# A nanobody against an SCP2 sterol-binding domain

The surface this nanobody covers is built from short helices, a little strand and the loops that join them. It belongs to an SCP2 sterol-binding domain-containing protein from an Anaerolineae bacterium. All the structures and binding effects described here come from computer prediction, and none from a laboratory measurement.

Target sequence: MAVFATSDDFYAVMQVIFDRLIADPGATKDFQSRKMIVRIKGTDPDVEIWLNGKTNPIQASIGPQPGRADLDLLLAVDLLHRILTDQESLRAAFMDGRLKVSGNVFRAMQLADLFRKIEAIYPDVMREQGYAV

Starting nanobody: EVQLVESGGGLVQPGGSLRLSCAASGFTISDAVMAWFRQAPGKEREFVAESINEDSTYYGASVVGRFTMSRDDSKNTVYLQMNSLRAEDTAVYYCAALRFLGDFLIFIYWGQGTLVTVSS

Predicted structure:
């Protein structure tokens, strides 16, 4: 059984996460300095999130958006969950192809700080939304 | 101890082909993301190709369909086959390795580069 039964279930969690990160002036500073637009596409359920680091404050958008991303990430939503709950190595998923990156890998590694900040609050937000983590 | 040594550059006519090699020592390429970059005079370094593993290769838009990257893990070497070369492909070509020491601890190593000149 997938962790999120619907895309709306996943989006509800991610919206809380991004609202908290954007409200904290220091949390998104590094990502903003990179001046990147990142698209994250998930499967099972099919989801899409856009992170625009070219604006101040940064913008997180749910669902398909017009335009082009500088970096596209593709992975299963359950894999993202396992990575964010420290059950799976991000490096291993990338090296074996379960996390697909379209674009310059050198730029993709610049997302590390933002990812760590999401990871730090993800379990708490999941518990607040009624999930066992 | 980590070294990347490019070879195979030279002068070639438009429409011609070259094959670049990058011999790695001090680490095993199967443990790294291997890549090619290029830099034309006065320009920023441009991504050309990367090989994540034997089955996953990604190309820059300006070279897709013309260049092919491959790897030979038994020789610890990666290659860049460059076909249908154009004057705008003139650049110093660099081999690069991204080595992971953890999820977010990454070292990037660069070779010294090999010059490719495409001139009629």
């Amino acid at each position: 059984m997938a962790v999120f039964a619907t895309s709306d279930d996943f989006y509800a969690v991610m919206q809380v996460i991004f609202d908290r990160l954007i409200a904290d002036p220091g949390a998104t500073k590094d990502f903003q300095s990179r001046k990147m637009i990142v698209r994250i596409k998930g499967t099972d359920p099919d989801v899409e999130i856009w992170l625009n680091g070219k604006t101040n404050p940064i913008q997180a958008s749910i669902g398909p958006q017009p335009g082009r991303a500088d970096l596209d990430l593709l992975l299963a939503v359950d894999l993202l969950h396992r990575i964010l709950t420290d059950q799976e190595s991000l490096r291993a998923a990338f090296m074996d192809g379960r996390l697909k990156v379209s674009g310059n890998v050198f730029r993709a590694m610049q997302l590390a700080d933002l990812f760590r900040k999401i990871e730090a609050i993800y379990p708490d937000v999941m518990r607040e939304q009624g999930y066992a983590v | 101890e980590v070294q990347l040594v490019e070879s195979g550059g030279g002068l070639v006519q438009p429409g011609g082909s070259l094959r670049l090699s990058c011999a790695a020592s001090g680490f095993t390429i199967s443990d790294a993301v291997m890549a090619w970059f290029r830099q034309a005079p006065g320009k920023e370094r441009e991504f050309v190709a990367e090989s994540i593993n034997e089955d996953s290769t990604y190309y820059g838009a300006s070279v897709v369909g013309r260049f092919t990257m491959s790897r030979d893990d038994s020789k610890n070497t990666v290659y860049l086959q460059m076909n249908s070369l154009r004057a705008e492909d003139t650049a110093v070509y660099y081999c690069a390795a991204l080595r992971f020491l953890g999820d977010f601890l990454i070292f990037i190593y660069w070779g010294q580069g090999t010059l490719v000149t495409v001139s009629s």

Numbering runs sequentially along each chain, with no antibody scheme, and residues are the nanobody's unless assigned to the target. Each step makes one or more swaps in the template, the best design so far, and is judged against it. The starting design has no dependable pose, so its residues have no known partners.

## CDR1 and CDR2

What happens with Asp31Gly/Val33Ile in CDR1 and Glu50Arg/Tyr58Thr in CDR2, which remove acids, add a base and give up a ring? The set is predicted to be harmful and is dropped. The pose stays uncertain, and no single swap can be blamed.

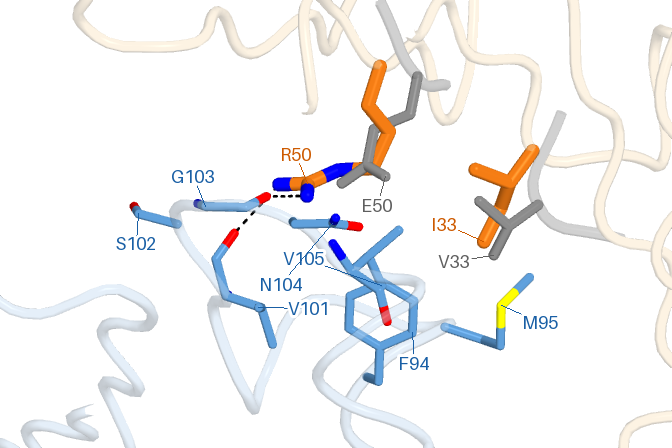
Glu50Arg and Val33Ile near target Phe94, Met95 and Val101 through Val105, with old side chains gray, new ones orange and target residues blue. Throughout, dashed lines are the polar contacts of just the one model drawn; the discussion ignores those that don't recur across predictions.

How does Glu50Phe fare alone, trading a CDR2 acid for an aromatic ring? It is predicted to be harmful. With no reliable pose there are no contacts to explain why, but simply removing this charge is evidently not enough.

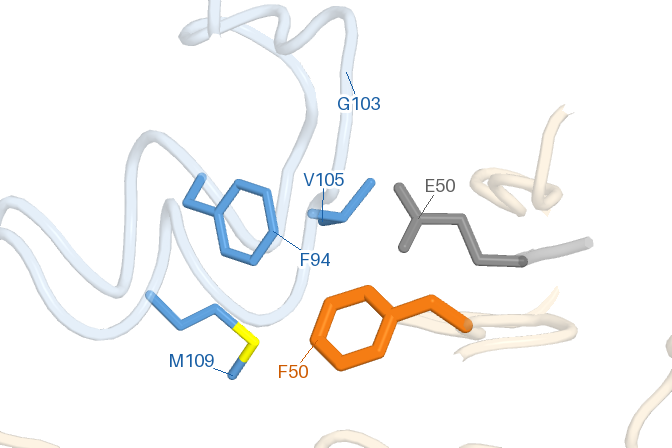
Glu50Phe with target Phe94, Gly103, Val105 and Met109.

What about Asp31Met, which puts a flexible, oily side chain in place of a CDR1 acid? The model finds it harmless. The nanobody still has no settled placement, and without a gain the template keeps Asp31.

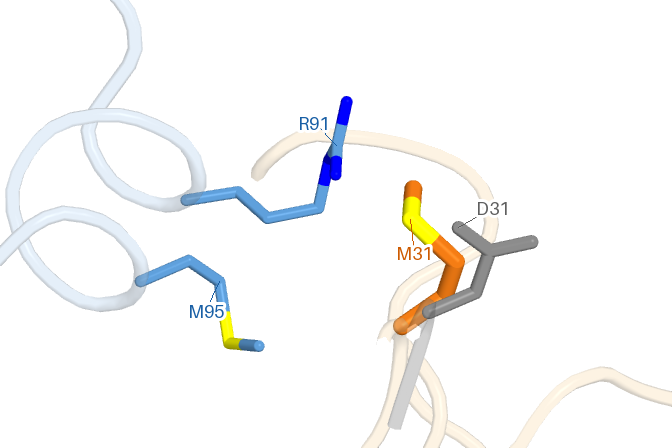
Asp31Met with target Arg91 and Met95.

Next door, what does Ser30Gly do by removing a hydroxyl and freeing the backbone? This too is predicted to be harmless. No clear pose emerges, and the serine stays.

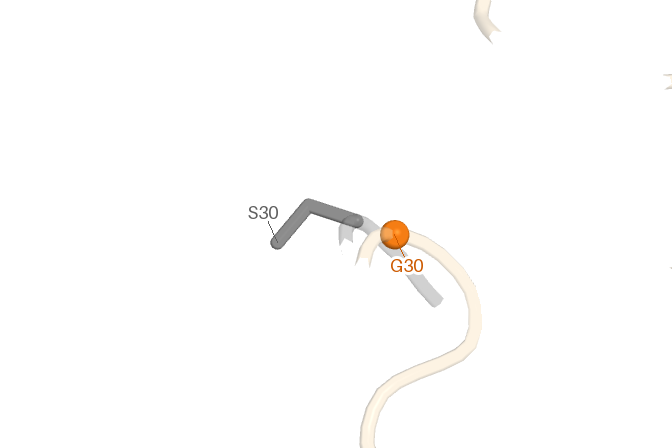
Ser30Gly, with no target residue close enough to draw.

## CDR3 and the middle of CDR2

How does the design respond to Asn53Tyr/Leu98Phe/Phe104Gln/Ile106Tyr, which adds a ring in CDR2 and rearranges the large side chains of CDR3? Together they are predicted to be harmful. Neither version docks convincingly, so the cause remains open.

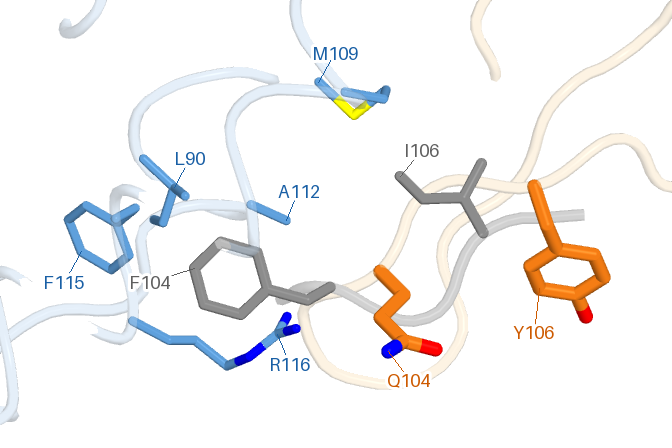
Phe104Gln and Ile106Tyr with target Leu90, Met109, Ala112, Phe115 and Arg116.

Does it matter if Tyr58Ile replaces a flat CDR2 ring with a branched hydrocarbon? The swap comes out harmless in the prediction and is not kept. The pose is as doubtful as before.

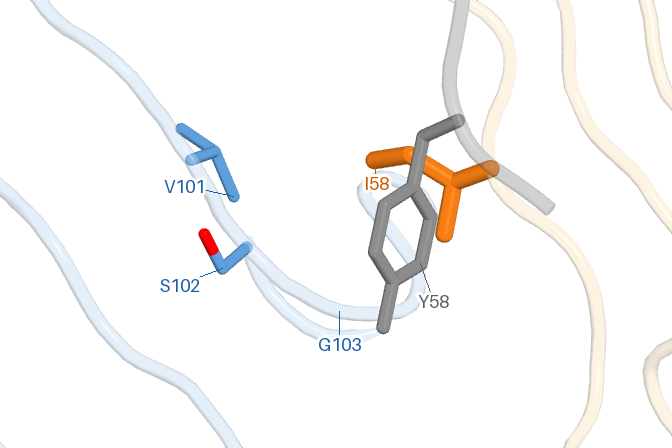
Tyr58Ile with target Val101, Ser102 and Gly103.

What follows from Asn53Phe, an exchange of a small CDR2 amide for a nonpolar ring? The computed effect is harmless, again without a trustworthy placement. Asn53 remains in the template.

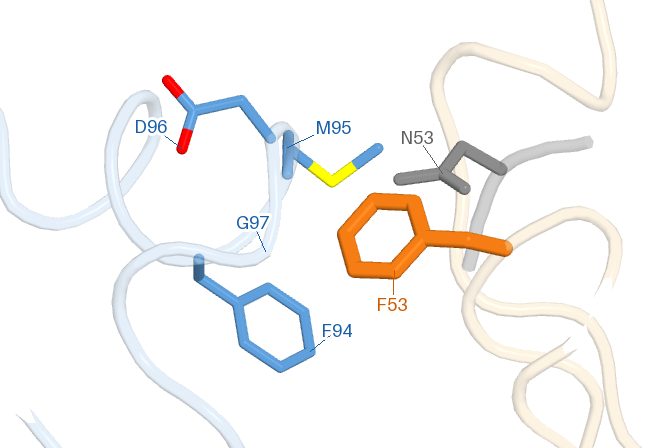
Asn53Phe with target Phe94, Met95, Asp96 and Gly97.

And Tyr58Phe, which keeps the ring and deletes only its hydroxyl? It is predicted to be harmless and is set aside. A tie between designs of uncertain pose says little about what this position would need in a formed interface.

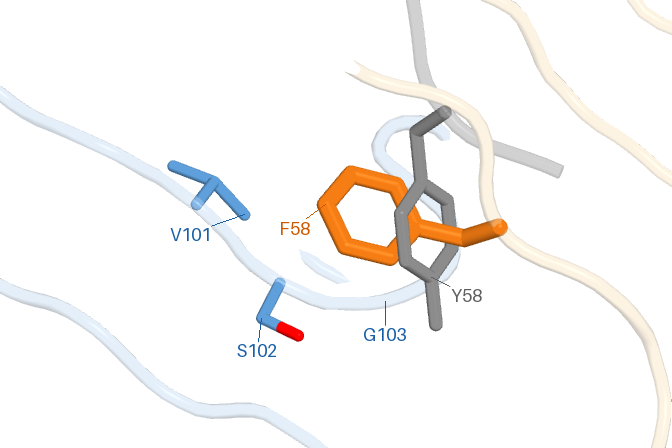
Tyr58Phe with target Val101, Ser102 and Gly103.

In CDR3, what comes of Asp103Glu, the same charge on a longer arm? The extra length is predicted to be harmless. It brings no dependable contacts, and Asp103 stays.

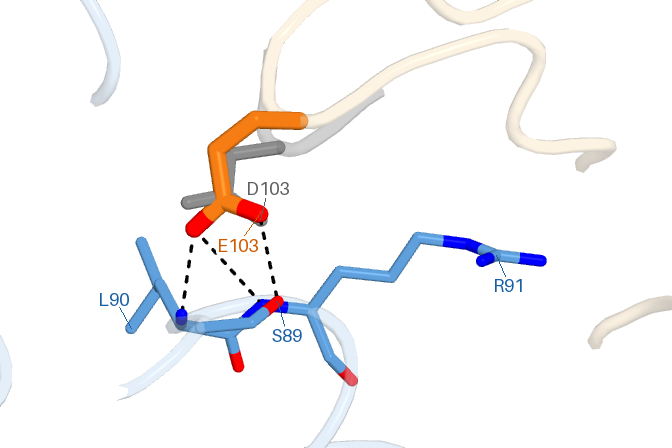
Asp103Glu with target Ser89, Leu90 and Arg91.

## The base of CDR3 and the length of CDR2

What is the effect of Leu98Gly, which removes a side chain near the start of CDR3? The prediction is that it is harmful. Glycine may loosen the loop or leave a gap, though no reliable pose is available to check this.

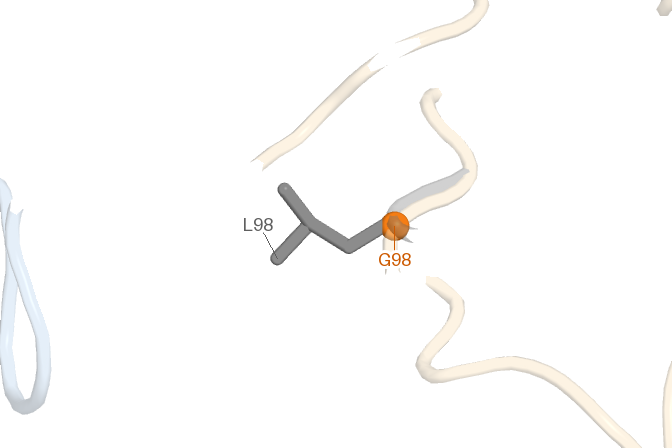
Leu98Gly, with the old binder laid onto the new pose and no target residue near enough to show.

What does Glu50Asn do, replacing the CDR2 acid, which has no known partner, with a shorter, neutral amide? It is predicted to be very helpful, and the variant becomes the template. A credible pose appears, in which Asn50 rests against target Val105 and hydrogen-bonds to its backbone.

The likely reason is a combination of size and polarity. Asparagine can both donate and accept hydrogen bonds without burying a charge. Glutamate is longer and charged, while phenylalanine is bulky and cannot make such bonds. Arginine is long and charged too, though it was only tried alongside other swaps.

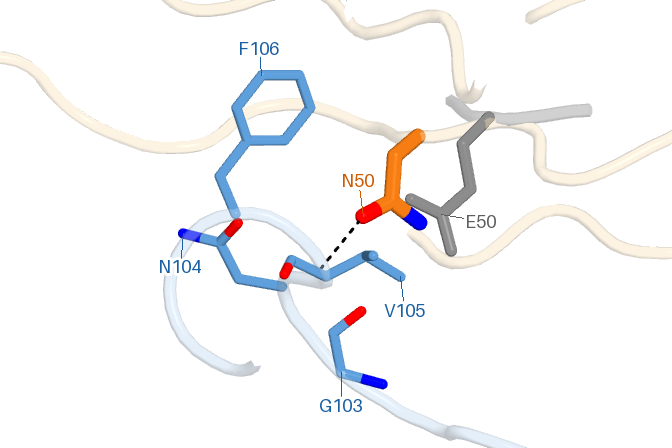
Glu50Asn with target Gly103, Asn104, Val105 and Phe106.

On this template, how does Ser30Phe/Ala32Val/Asn53Gln/Asp55Arg fare? Ser30 and Ala32 in CDR1 and Asn53 in CDR2 only graze target Met95, while Asp55 in CDR2 has no lasting partner. The set is predicted to be helpful, and all its swaps are carried forward.

Gln53 now hydrogen-bonds to the backbone of target Met95. Arg55 bonds to the backbone of target Phe94 and Met95 and lies against target Gly97. Phe30 and Val32 still only brush the methionine. Elsewhere, Phe104 gains target Met109 and Leu111, and Tyr58 shifts from target Ser102 to Asn104, while Ala96 loses target Phe106 and Leu98 loses target Met109.

Longer hydrogen-bond donors plausibly suit this spot, since the end of a helix exposes backbone carbonyls. The swaps arrived together, however, so none can claim the gain.

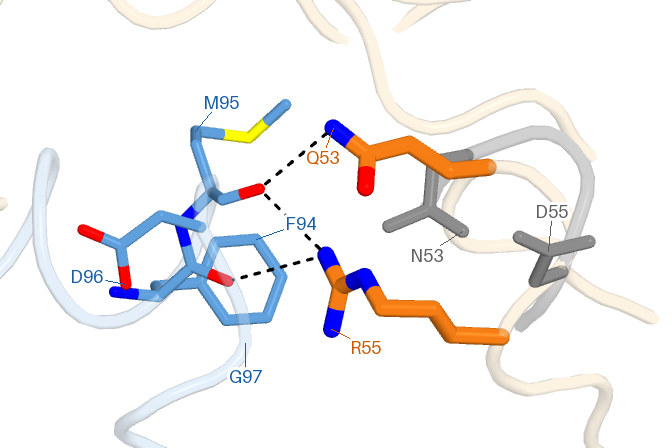
Asp55Arg and Asn53Gln with target Phe94, Met95, Asp96 and Gly97.

Tyr58 now lies against target Gly103 and Asn104, so what does the larger ring of Tyr58Trp change? It is predicted to be harmless, and the tyrosine stays. Tryptophan keeps those partners and adds target Ser102, a reminder that wider contact need not improve a design.

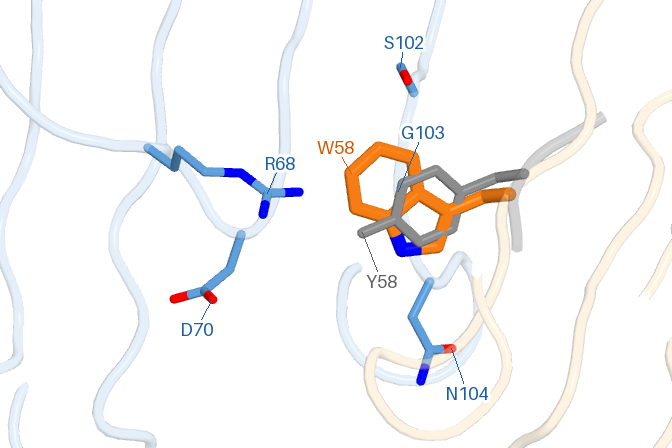
Tyr58Trp with target Arg68, Asp70, Ser102, Gly103 and Asn104.

Gln53 bonds to the backbone of target Met95; what happens when Gln53Glu keeps its shape but makes it an acid? The swap is predicted to be severely harmful. Glu53 holds no steady contact, and Arg55 also loses its hold on target Phe94, Met95 and Gly97.

Glutamine's amide can donate a hydrogen bond to a carbonyl, whereas a carboxylate cannot and is repelled by it. That probably pushes this part of CDR2 away, taking the neighbouring arginine with it.

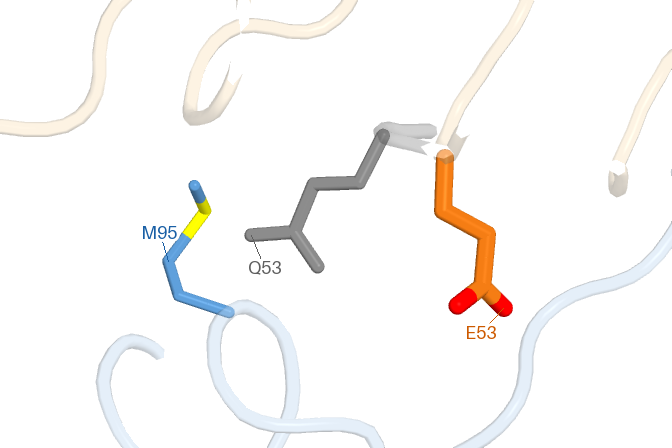
Gln53Glu with target Met95.

## CDR3 and the loops beside it

Leu105 in CDR3 has no steady contact with the target, so what does Leu105Glu do? It is predicted to be helpful and joins the template. Glu105 has no steady partner either, and a hydrogen bond from the backbone of Phe100 to target Arg91 disappears. The contacts do not explain the gain. Perhaps a charged side chain suits an exposed position better than an oily one.

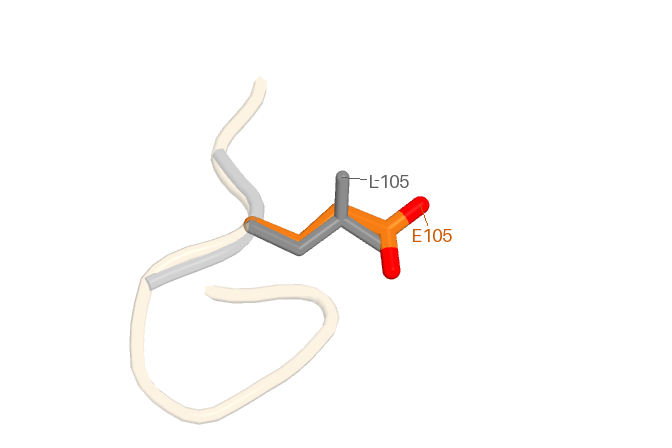
Leu105Glu, with no target residue within drawing range.

What about Phe30Leu, at a CDR1 position that only skims target Met95? The model rates it harmless, and Phe30 is retained. Leucine makes the same glancing contact, which suggests that little depends on the ring.

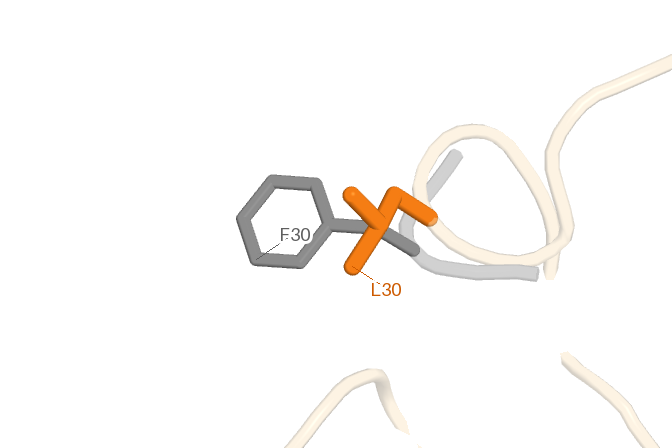
Phe30Leu, shown without target residues because none lies close enough.

How does Asp31Glu/Ile52Thr/Tyr58Arg/Phe104Asn fare across all three loops? Asp31 grazes target Met95, Ile52 sits against target Phe94 and Val105, and Tyr58 covers target Gly103 and Asn104. Phe104 nestles among target Leu90, Met109, Leu111, Ala112 and Phe115.

The combination is predicted to be very harmful, and the model can no longer place the nanobody with confidence. Putting polar side chains at 52 and 104 likely spoils the packing against oily target surfaces, although no swap is tested separately.

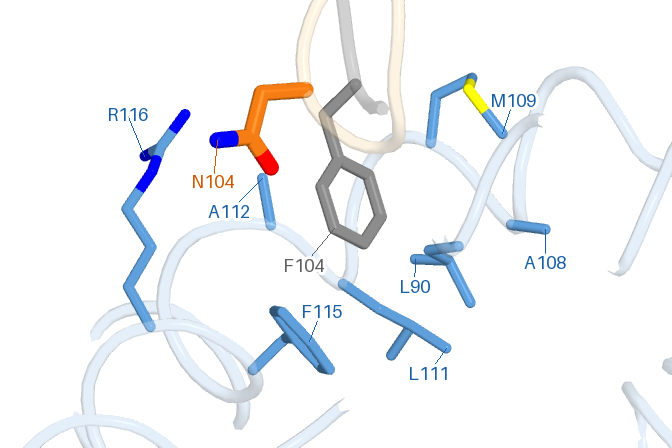
Phe104Asn with target Leu90, Ala108, Met109, Leu111, Ala112, Phe115 and Arg116, the variant being laid onto the earlier design's pose.

What results from Arg55Lys/Leu98Ile/Phe100Tyr/Ile108Val, each a chemically modest swap? Arg55 bonds to the backbone of target Met95 and touches target Gly97. In CDR3, Leu98 and Ile108 press on target Phe106, and Phe100 meets target Arg91, Phe94, Met95 and Met109.

The set is predicted to be harmful, and the nanobody moves to a different pose. Lys55 has no steady partner, Ile98 touches target Pro64, and Val108 grazes target Pro66. Tyr100 lies against target Pro64 and Glu48, hydrogen-bonding to the latter. The original fit may depend on exact shapes, but which swap dislodges it is unknown.

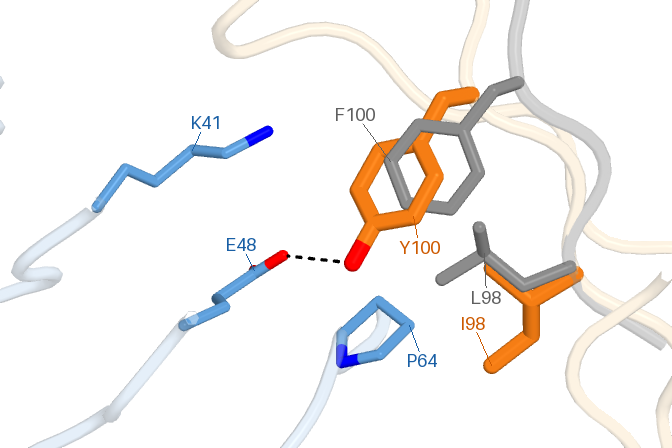
Phe100Tyr and Leu98Ile with target Lys41, Glu48 and Pro64, the old binder being laid onto the new pose.

## The whole interface

The best design carries Ser30Phe/Ala32Val/Glu50Asn/Asn53Gln/Asp55Arg/Leu105Glu. It is predicted to bind far better than the start, with a confidently modelled interface.

Final nanobody: EVQLVESGGGLVQPGGSLRLSCAASGFTIFDVVMAWFRQAPGKEREFVANSIQERSTYYGASVVGRFTMSRDDSKNTVYLQMNSLRAEDTAVYYCAALRFLGDFEIFIYWGQGTLVTVSS

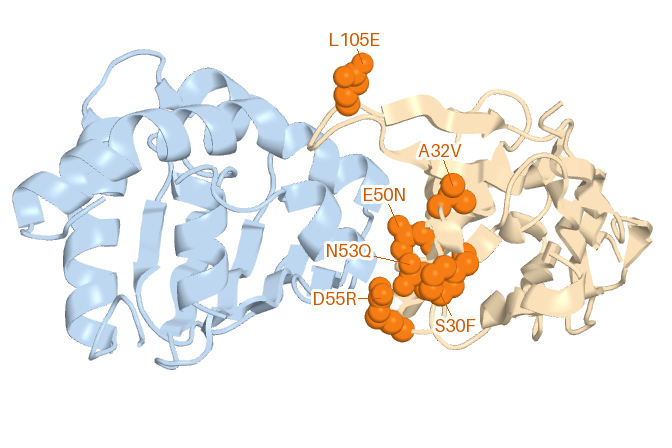
The final complex, with the target pale blue, the binder pale orange and side chains that differ from the start as orange spheres.

The predictions favor a binder that covers this target's oily side chains and hydrogen-bonds to its exposed backbone. The clearest evidence is in CDR2. Position 50 favors a small neutral amide, which in the final model bonds to the backbone of target Gly103 and Val105. Position 53 favors a donor such as glutamine for the backbone of target Met95, with Arg55 bonding alongside.

The nonpolar packing is supported mostly by modelled contacts and grouped swaps. Phe104 fills the patch around target Leu90, Met109 and Phe115, while Phe100, Ile52 and Val33 gather on target Phe94. Ala35, Phe37, Leu98 and Ile108 surround target Phe106. Nearby, Asp103 hydrogen-bonds to target Ser89 and the backbone of target Leu90 and Arg91.

There is latitude at position 30, for phenylalanine or leucine, and at 58, for tyrosine or tryptophan, while 105 favors glutamate over leucine. The predictions argue against an acid at 50 or 53, a bulky ring at 50, and making the packing residues polar or reshaping several of them at once.